User: The target is a prophage damage-inducible protein, and the binder is a nanobody.

Target sequence: MKVELTIDRTKKLPDGAVPALEKELLKRLNNQYENCSLIIRRAGSDGLSVFGGDKDDKKQIEKDPSGNLGKR

Starting nanobody: QVQLQESGGGLVQPGGSLRLSCAASGSTSGIVFDGWYRQAPGKQRELVAAIIGDDNTGYADSVKGRFTISRDNAKNTVYLQMNSLKPEDTAVYYCTAYDIFTLSDYWGQGTQVTVSS

Folding the sequences together gives this model.
């Protein structure tokens, strides 16, 4: 399963923020799913996309991200 | 939705200290980035400090060694300890949180910090 997060490039982030976010979000994903990869990019808008995995996993993440990504 | 409330600002003499607090309420489980920004009159808003996850912190060069960001997850509160304050630190300080579920920044209303004799 692959997750892509895009963060609007106009948002000011500290140096090293993208690698740190990757580490944190991948930790949260691996608590729920196996074999997850995560890509974070700076782009023209914010976005979240899920690729691979089964249809129920994709639907669950996109429908209720808090239940899947919200555990710290 | 996330609501943020700053507190702890005020007037302090140069060399003094203040501790700002940012209490988060609402649906906070999606927050992945917490930060403090400041804006002085006539200037652009600038990042002061940020914390990602448990222990990844970053600071603006102008505050390194003087300011410390921390988070208490049990209280959903982020702190900014400001030591050795200078008149240049005078600004409105805003806390922010980035929520991965809403893909949005949330901002507090700001707290004034004034460093003057």

Where is the site?

Advisor: It spans the target's helical face around L21 and L25, strand residues L5 and G47, and loops around K11, P14 and P65. Numbering runs sequentially along each chain, without an antibody scheme. All structures and effects on binding here are computed, not measured. Each trial alters the nanobody and is compared with the reference, the best design so far.

User: The first trial is G53L+Y98L. In CDR2, G53 grazes target E24; in CDR3, Y98 lies against target K11 and hydrogen-bonds to D46. Is the change neutral for binding?

Advisor: No, it is predicted to be detrimental, and no reliable pose emerges. Leucine cannot make tyrosine's hydrogen bond, and position 53 may lack room, but either substitution could be responsible.

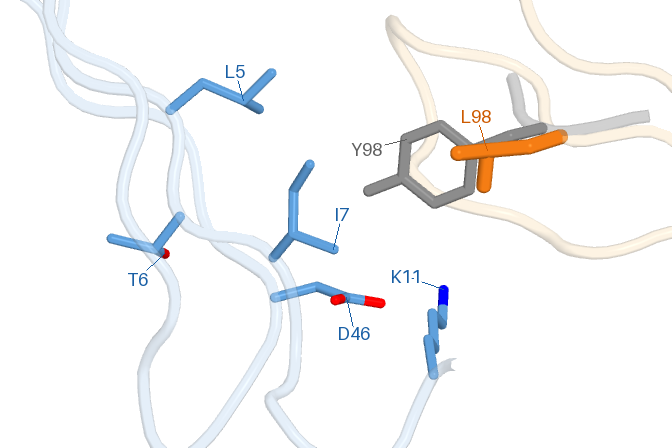
Y98L near target K11 and D46, with the old side chain gray, the new one orange and target residues blue. Dashes in these pictures mark polar contacts in a single prediction; some don't hold up in repeat predictions, and the text doesn't count them.

User: What is the expected effect of G53K+I100L+L103R? In CDR3, I100 touches target L5, and L103 rests on target D46 and G47.

Advisor: It is expected to diminish binding. The complex cannot be modelled with confidence, so contacts offer no explanation.

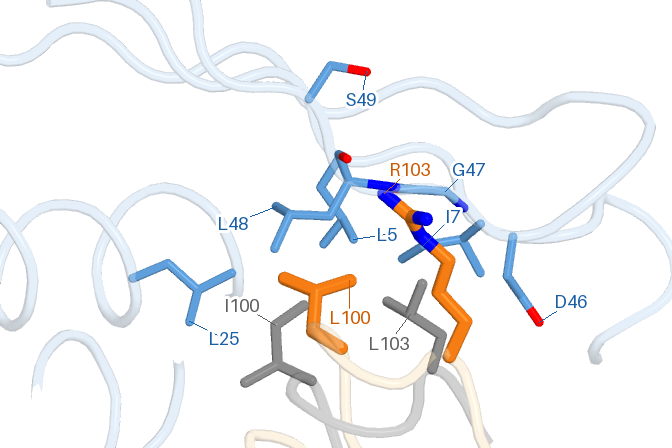
L103R and I100L overlaid on the reference pose, near target L5, D46 and G47.

User: Does binding rise after I31L+G53H? The backbone of I31, in CDR1, hydrogen-bonds to target R28.

Advisor: No, predicted binding falls, again without a trustworthy pose. Replacing G53 is common to these trials, which suggests that glycine's small size or backbone flexibility matters.

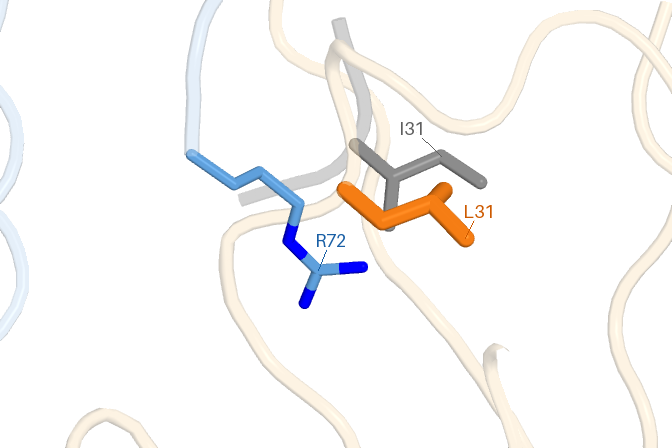
I31L beside target R72.

User: Is G58F+S104R neutral? Neither G58 in CDR2 nor S104 in CDR3 has a lasting target contact.

Advisor: No, the predicted benefit is large, and this becomes the reference. F58 covers target P14, G16, A17 and A20, while nanobody A50 loses its contact with P14. R104 finds no stable partner. The ring is the likelier contributor, since small residues and proline offer it an accessible nonpolar surface, though it is not tested alone.

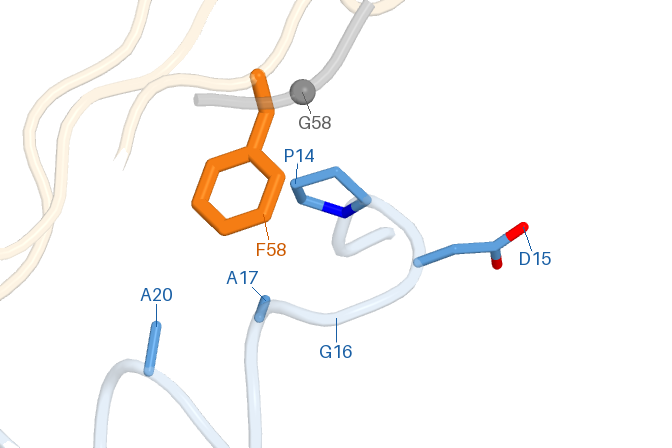
G58F beside target P14, G16, A17 and A20.

User: What should F58L+L103F do? F58 covers that patch, and L103 still meets target D46 and G47.

Advisor: It is expected to weaken binding. L58 only skims the patch. F103 adds target L5 and a backbone hydrogen bond to K11, but nanobody I31 trades its bond to target R28 for one to R72. Losing the broad ring at 58 may outweigh the additions.

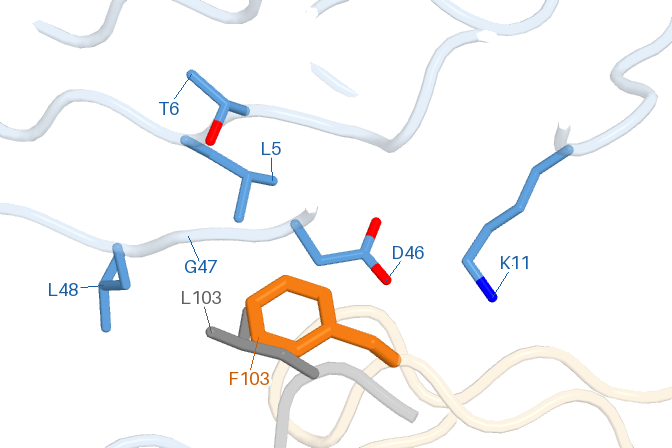
L103F near target L5, K11, D46 and G47.

User: Determine whether binding rises after I52W+I100D. In CDR2, I52 contacts target A17, A20 and L21; I100 contacts target L5 and L69.

Advisor: No, it is predicted to fall sharply, with no dependable pose. Tryptophan may crowd the helix, and aspartate would put a charge among leucines, where shedding water is costly.

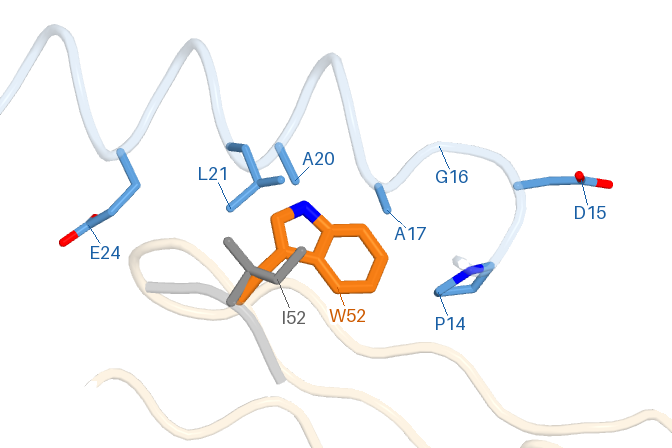
I52W overlaid on the reference pose, near target A17, A20 and L21.

User: Is I52V+I100W+F101L neutral? I52 and I100 sit as before, and F101 in CDR3 touches target P65 and L69.

Advisor: No, it is beneficial in the prediction, and all three are carried forward. W100 reaches target L5, L25, L29, L48 and L69. V52 keeps target A20 and L21, and L101 retains the phenylalanine's partners. Filling a leucine-lined hollow with a large ring is a plausible reason, although the substitutions are not separated.

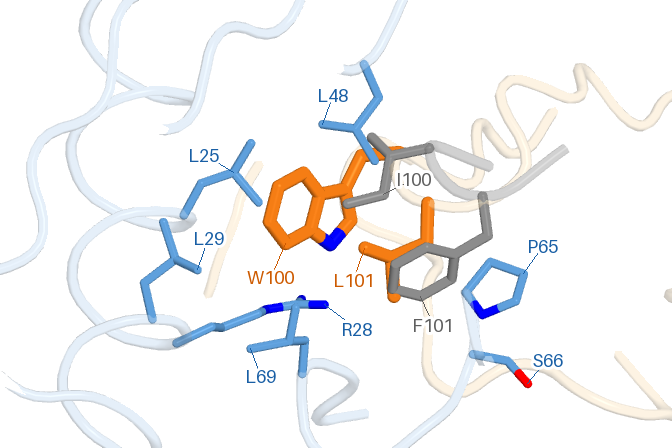
I100W and F101L among target L25, L29, L48, P65 and L69.

User: What is expected from I31P+G53Q? I31 bonds through its backbone to target R28 and leans on R72; G53 brushes target E24.

Advisor: Much weaker predicted binding, and no credible pose. Proline restricts the backbone and lacks an amide hydrogen, so it could distort CDR1. Losing G53 is also suspect.

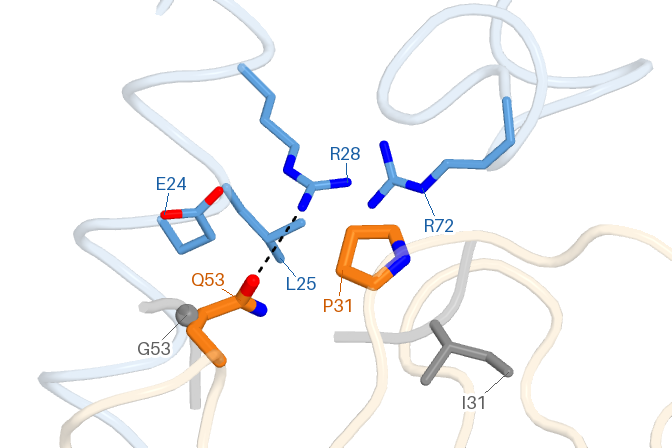
I31P and G53Q near target E24, R28 and R72.

User: Does binding rise with D34E+A50Q? D34 in CDR1 forms a salt bridge with target R72, and A50 in CDR2 hardly reaches target P14.

Advisor: Yes, modelled binding rises, making this the reference. E34 keeps the salt bridge. Q50 hydrogen-bonds to the backbone of target K12, while framework Y37 loses its own bond there. Glutamine's reach and polar tip may suit that loop, but this exchange of bonds does not fully explain the gain.

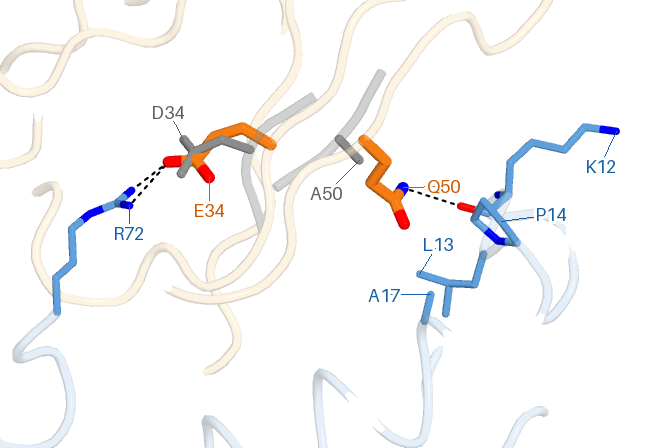
A50Q and D34E near target K12, P14 and R72.

User: Is F33V+E34Q neutral? F33 in CDR1 contacts target L13 and L21, and E34 pairs with target R72.

Advisor: No, it is predicted to be harmful. V33 scarcely reaches target L21, and uncharged Q34 loses the salt bridge. Nanobody Q50 and D54 also lose their links to target K12 and K27. Both reduced packing and lost charge pairing may contribute.

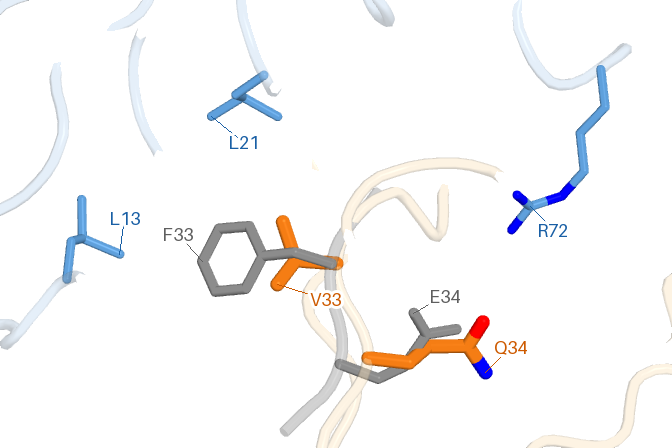
F33V and E34Q near target L13, L21 and R72.

User: What is the expected effect of F33I+L103P? F33 is as before, and L103 now lies along target D46, G47 and L48.

Advisor: It is expected to enhance binding, and both join the reference. I33 holds target L21 but gives up L13. P103 keeps leucine's partners and adds target L5, while nanobody Y98 gains target I7. Proline may steady CDR3 against the strands, and isoleucine may supply reach that valine lacks.

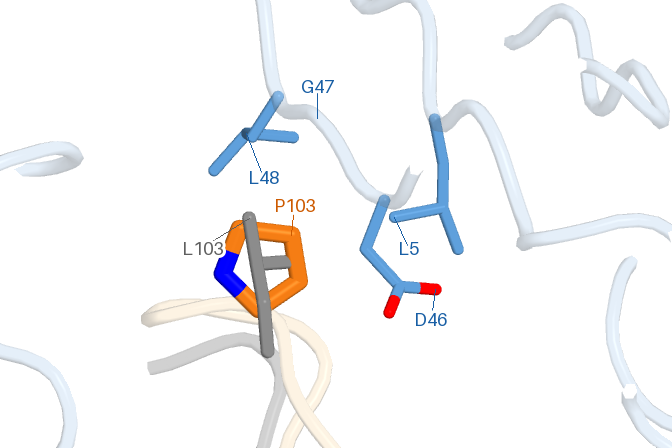
L103P beside target L5, D46, G47 and L48.

User: Does binding rise after Y98H+P103F? Y98 touches target I7, K11 and D46, hydrogen-bonding to D46; P103 spans target L5 and D46 to L48.

Advisor: No, the prediction shows a large fall. H98 retains only a faint contact with target K11, and F103 misses target L48. Histidine is probably too short to stand in for tyrosine, and the bulkier 103 may shift the loop.

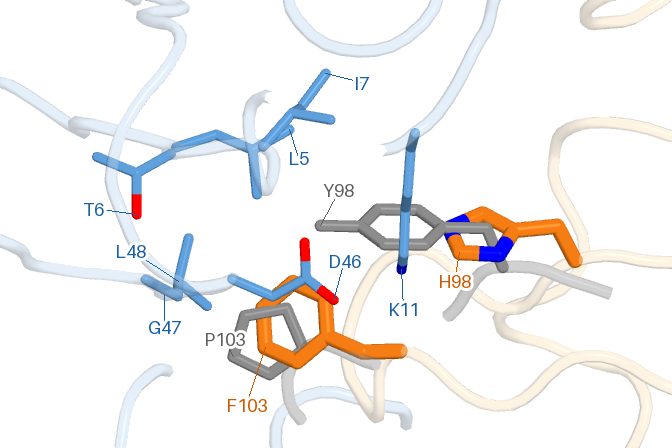
P103F and Y98H near target L5, I7, K11 and D46.

User: Is N56F+P103L neutral? N56 in CDR2 touches target A20, and P103 sits as before.

Advisor: Yes, about neutral as modelled, so the reference stays. F56 spreads over target D15, G16, A17 and A20, but nanobody F58 loses G16 and A17, and L103 lacks target L5. The two rings seem to compete for one patch.

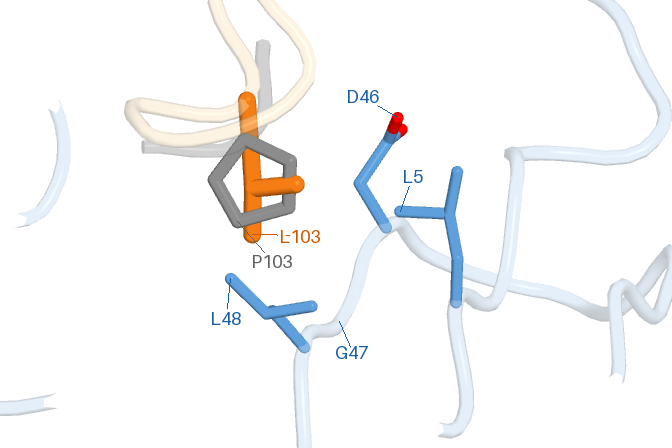
P103L beside target L5, D46, G47 and L48.

User: What should F58P+L101V+D105A do? F58 covers target P14, G16 and A17, L101 meets target P65 and L69, and D105 in CDR3 salt-bridges to target K11.

Advisor: It is expected to diminish binding greatly. P58 and A105 lose steady contact, and V101 swaps target L69 for S66. Nanobody Y98 also loses its hydrogen bond to target D46. Several anchors go together, so the blame cannot be divided.

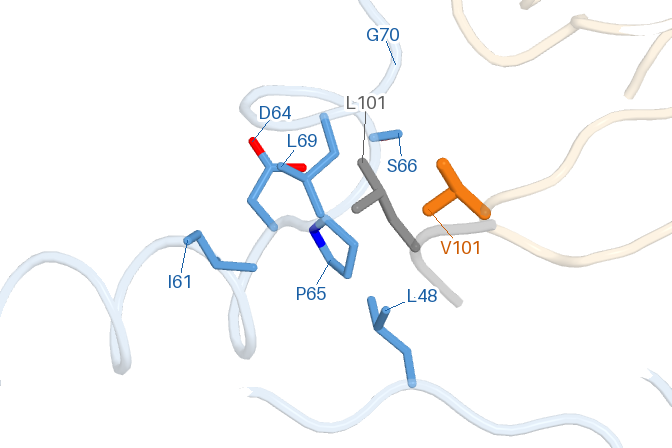
L101V near target P65, S66 and L69.

User: Determine whether binding rises after R104I+D105Q. R104 only grazes target D46, and D105 pairs with target K11.

Advisor: No, computed binding drops steeply. Q105 still touches target K11 but has no salt bridge, I104 makes no lasting contact, and nanobody P103 slips off target L5 and L48. The charge at 105 probably matters, though R104 might also support the loop.

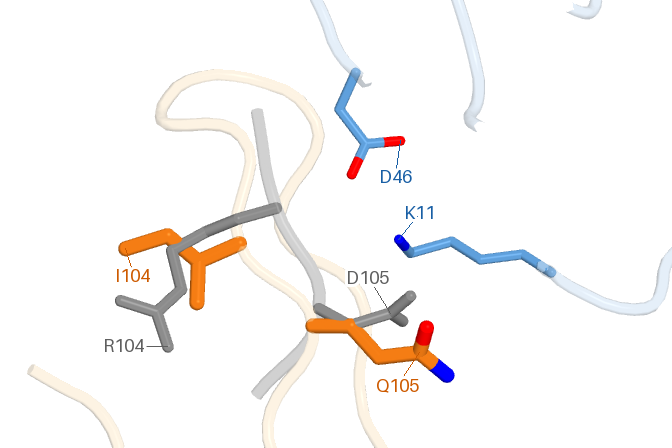
D105Q and R104I near target K11 and D46.

User: Is I33F+N56D+P103A neutral? I33 touches target L21, N56 target A20, and P103 target L5 and D46 to L48.

Advisor: No, it is predicted to be strongly detrimental. F33 regains target L13, and D56 adds a salt bridge to target K23. However, A103 loses target L5 and L48, and nanobody Y98 and Q50 lose target I7 and the K12 bond, respectively. Alanine may be too small to seat CDR3.

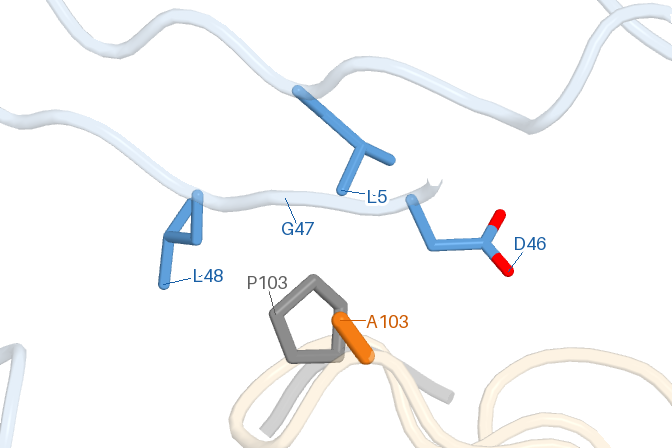
P103A beside target L5, D46, G47 and L48.

User: What is the expected effect of S29F+Q50Y? S29 in CDR1 hydrogen-bonds with target R28, S66 and K71, and Q50 with the target's K12 backbone.

Advisor: It is expected to reduce binding. F29 rests against target P65 and G70 but keeps only the K71 bond. Y50 retains the K12 bond and adds target K11, L13 and P14, while nanobody D54 loses its salt bridge to target K27. The extra bulk apparently does not repay the lost polar contacts.

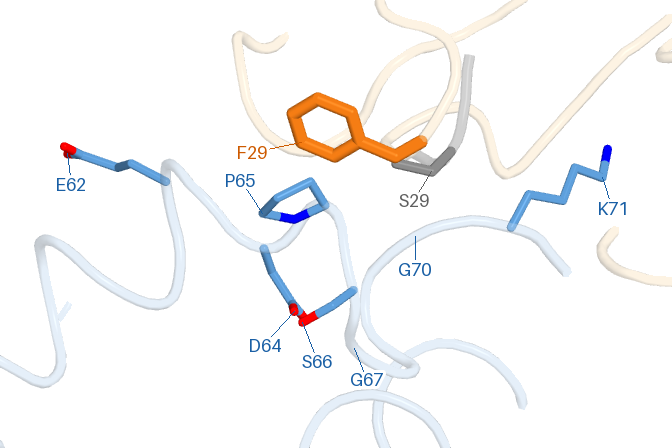
S29F near target P65, S66, G70 and K71.

User: Which design is best overall?

Advisor: The reference reached with F33I+L103P. Relative to the start, it carries F33I+D34E+A50Q+I52V+G58F+I100W+F101L+L103P+S104R, with far better predicted binding and a confidently modelled interface.

Final nanobody: QVQLQESGGGLVQPGGSLRLSCAASGSTSGIVIEGWYRQAPGKQRELVAQIVGDDNTFYADSVKGRFTISRDNAKNTVYLQMNSLKPEDTAVYYCTAYDWLTPRDYWGQGTQVTVSS

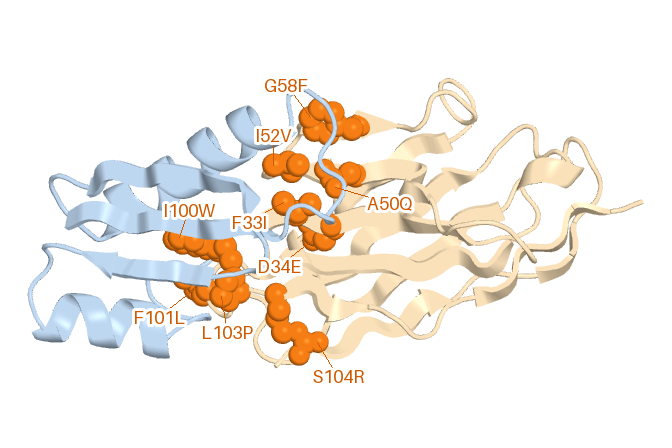
The final complex, with the target pale blue, the nanobody pale orange and side chains that differ from the start as orange spheres.

User: What does this target want from a binder?

Advisor: The predictions favor large rings at two nanobody positions: W100 in the hollow lined by target L25, L29, L48 and L69, and F58 over target P14 to A17. Moderate nonpolar side chains suit the rest: V32, I33 and V52 around target L21, L101 against target P65 and L69, and P103 along the strands.

They also favor polar anchors: nanobody Y98 to target D46, D105 to target K11, Q50 to the target's K12 backbone, D54 to target K27, and S29 to target S66. An acid at 34 may help, though its bridge to target R72 is not a steady feature of the final model.

The predictions argue against replacing G53, a charge at 100, great bulk at 52, shrinking 58 or 98, and neutralizing 105. A second ring at 56 brings no evident gain. Because the substitutions come in groups, each of these preferences remains an inference.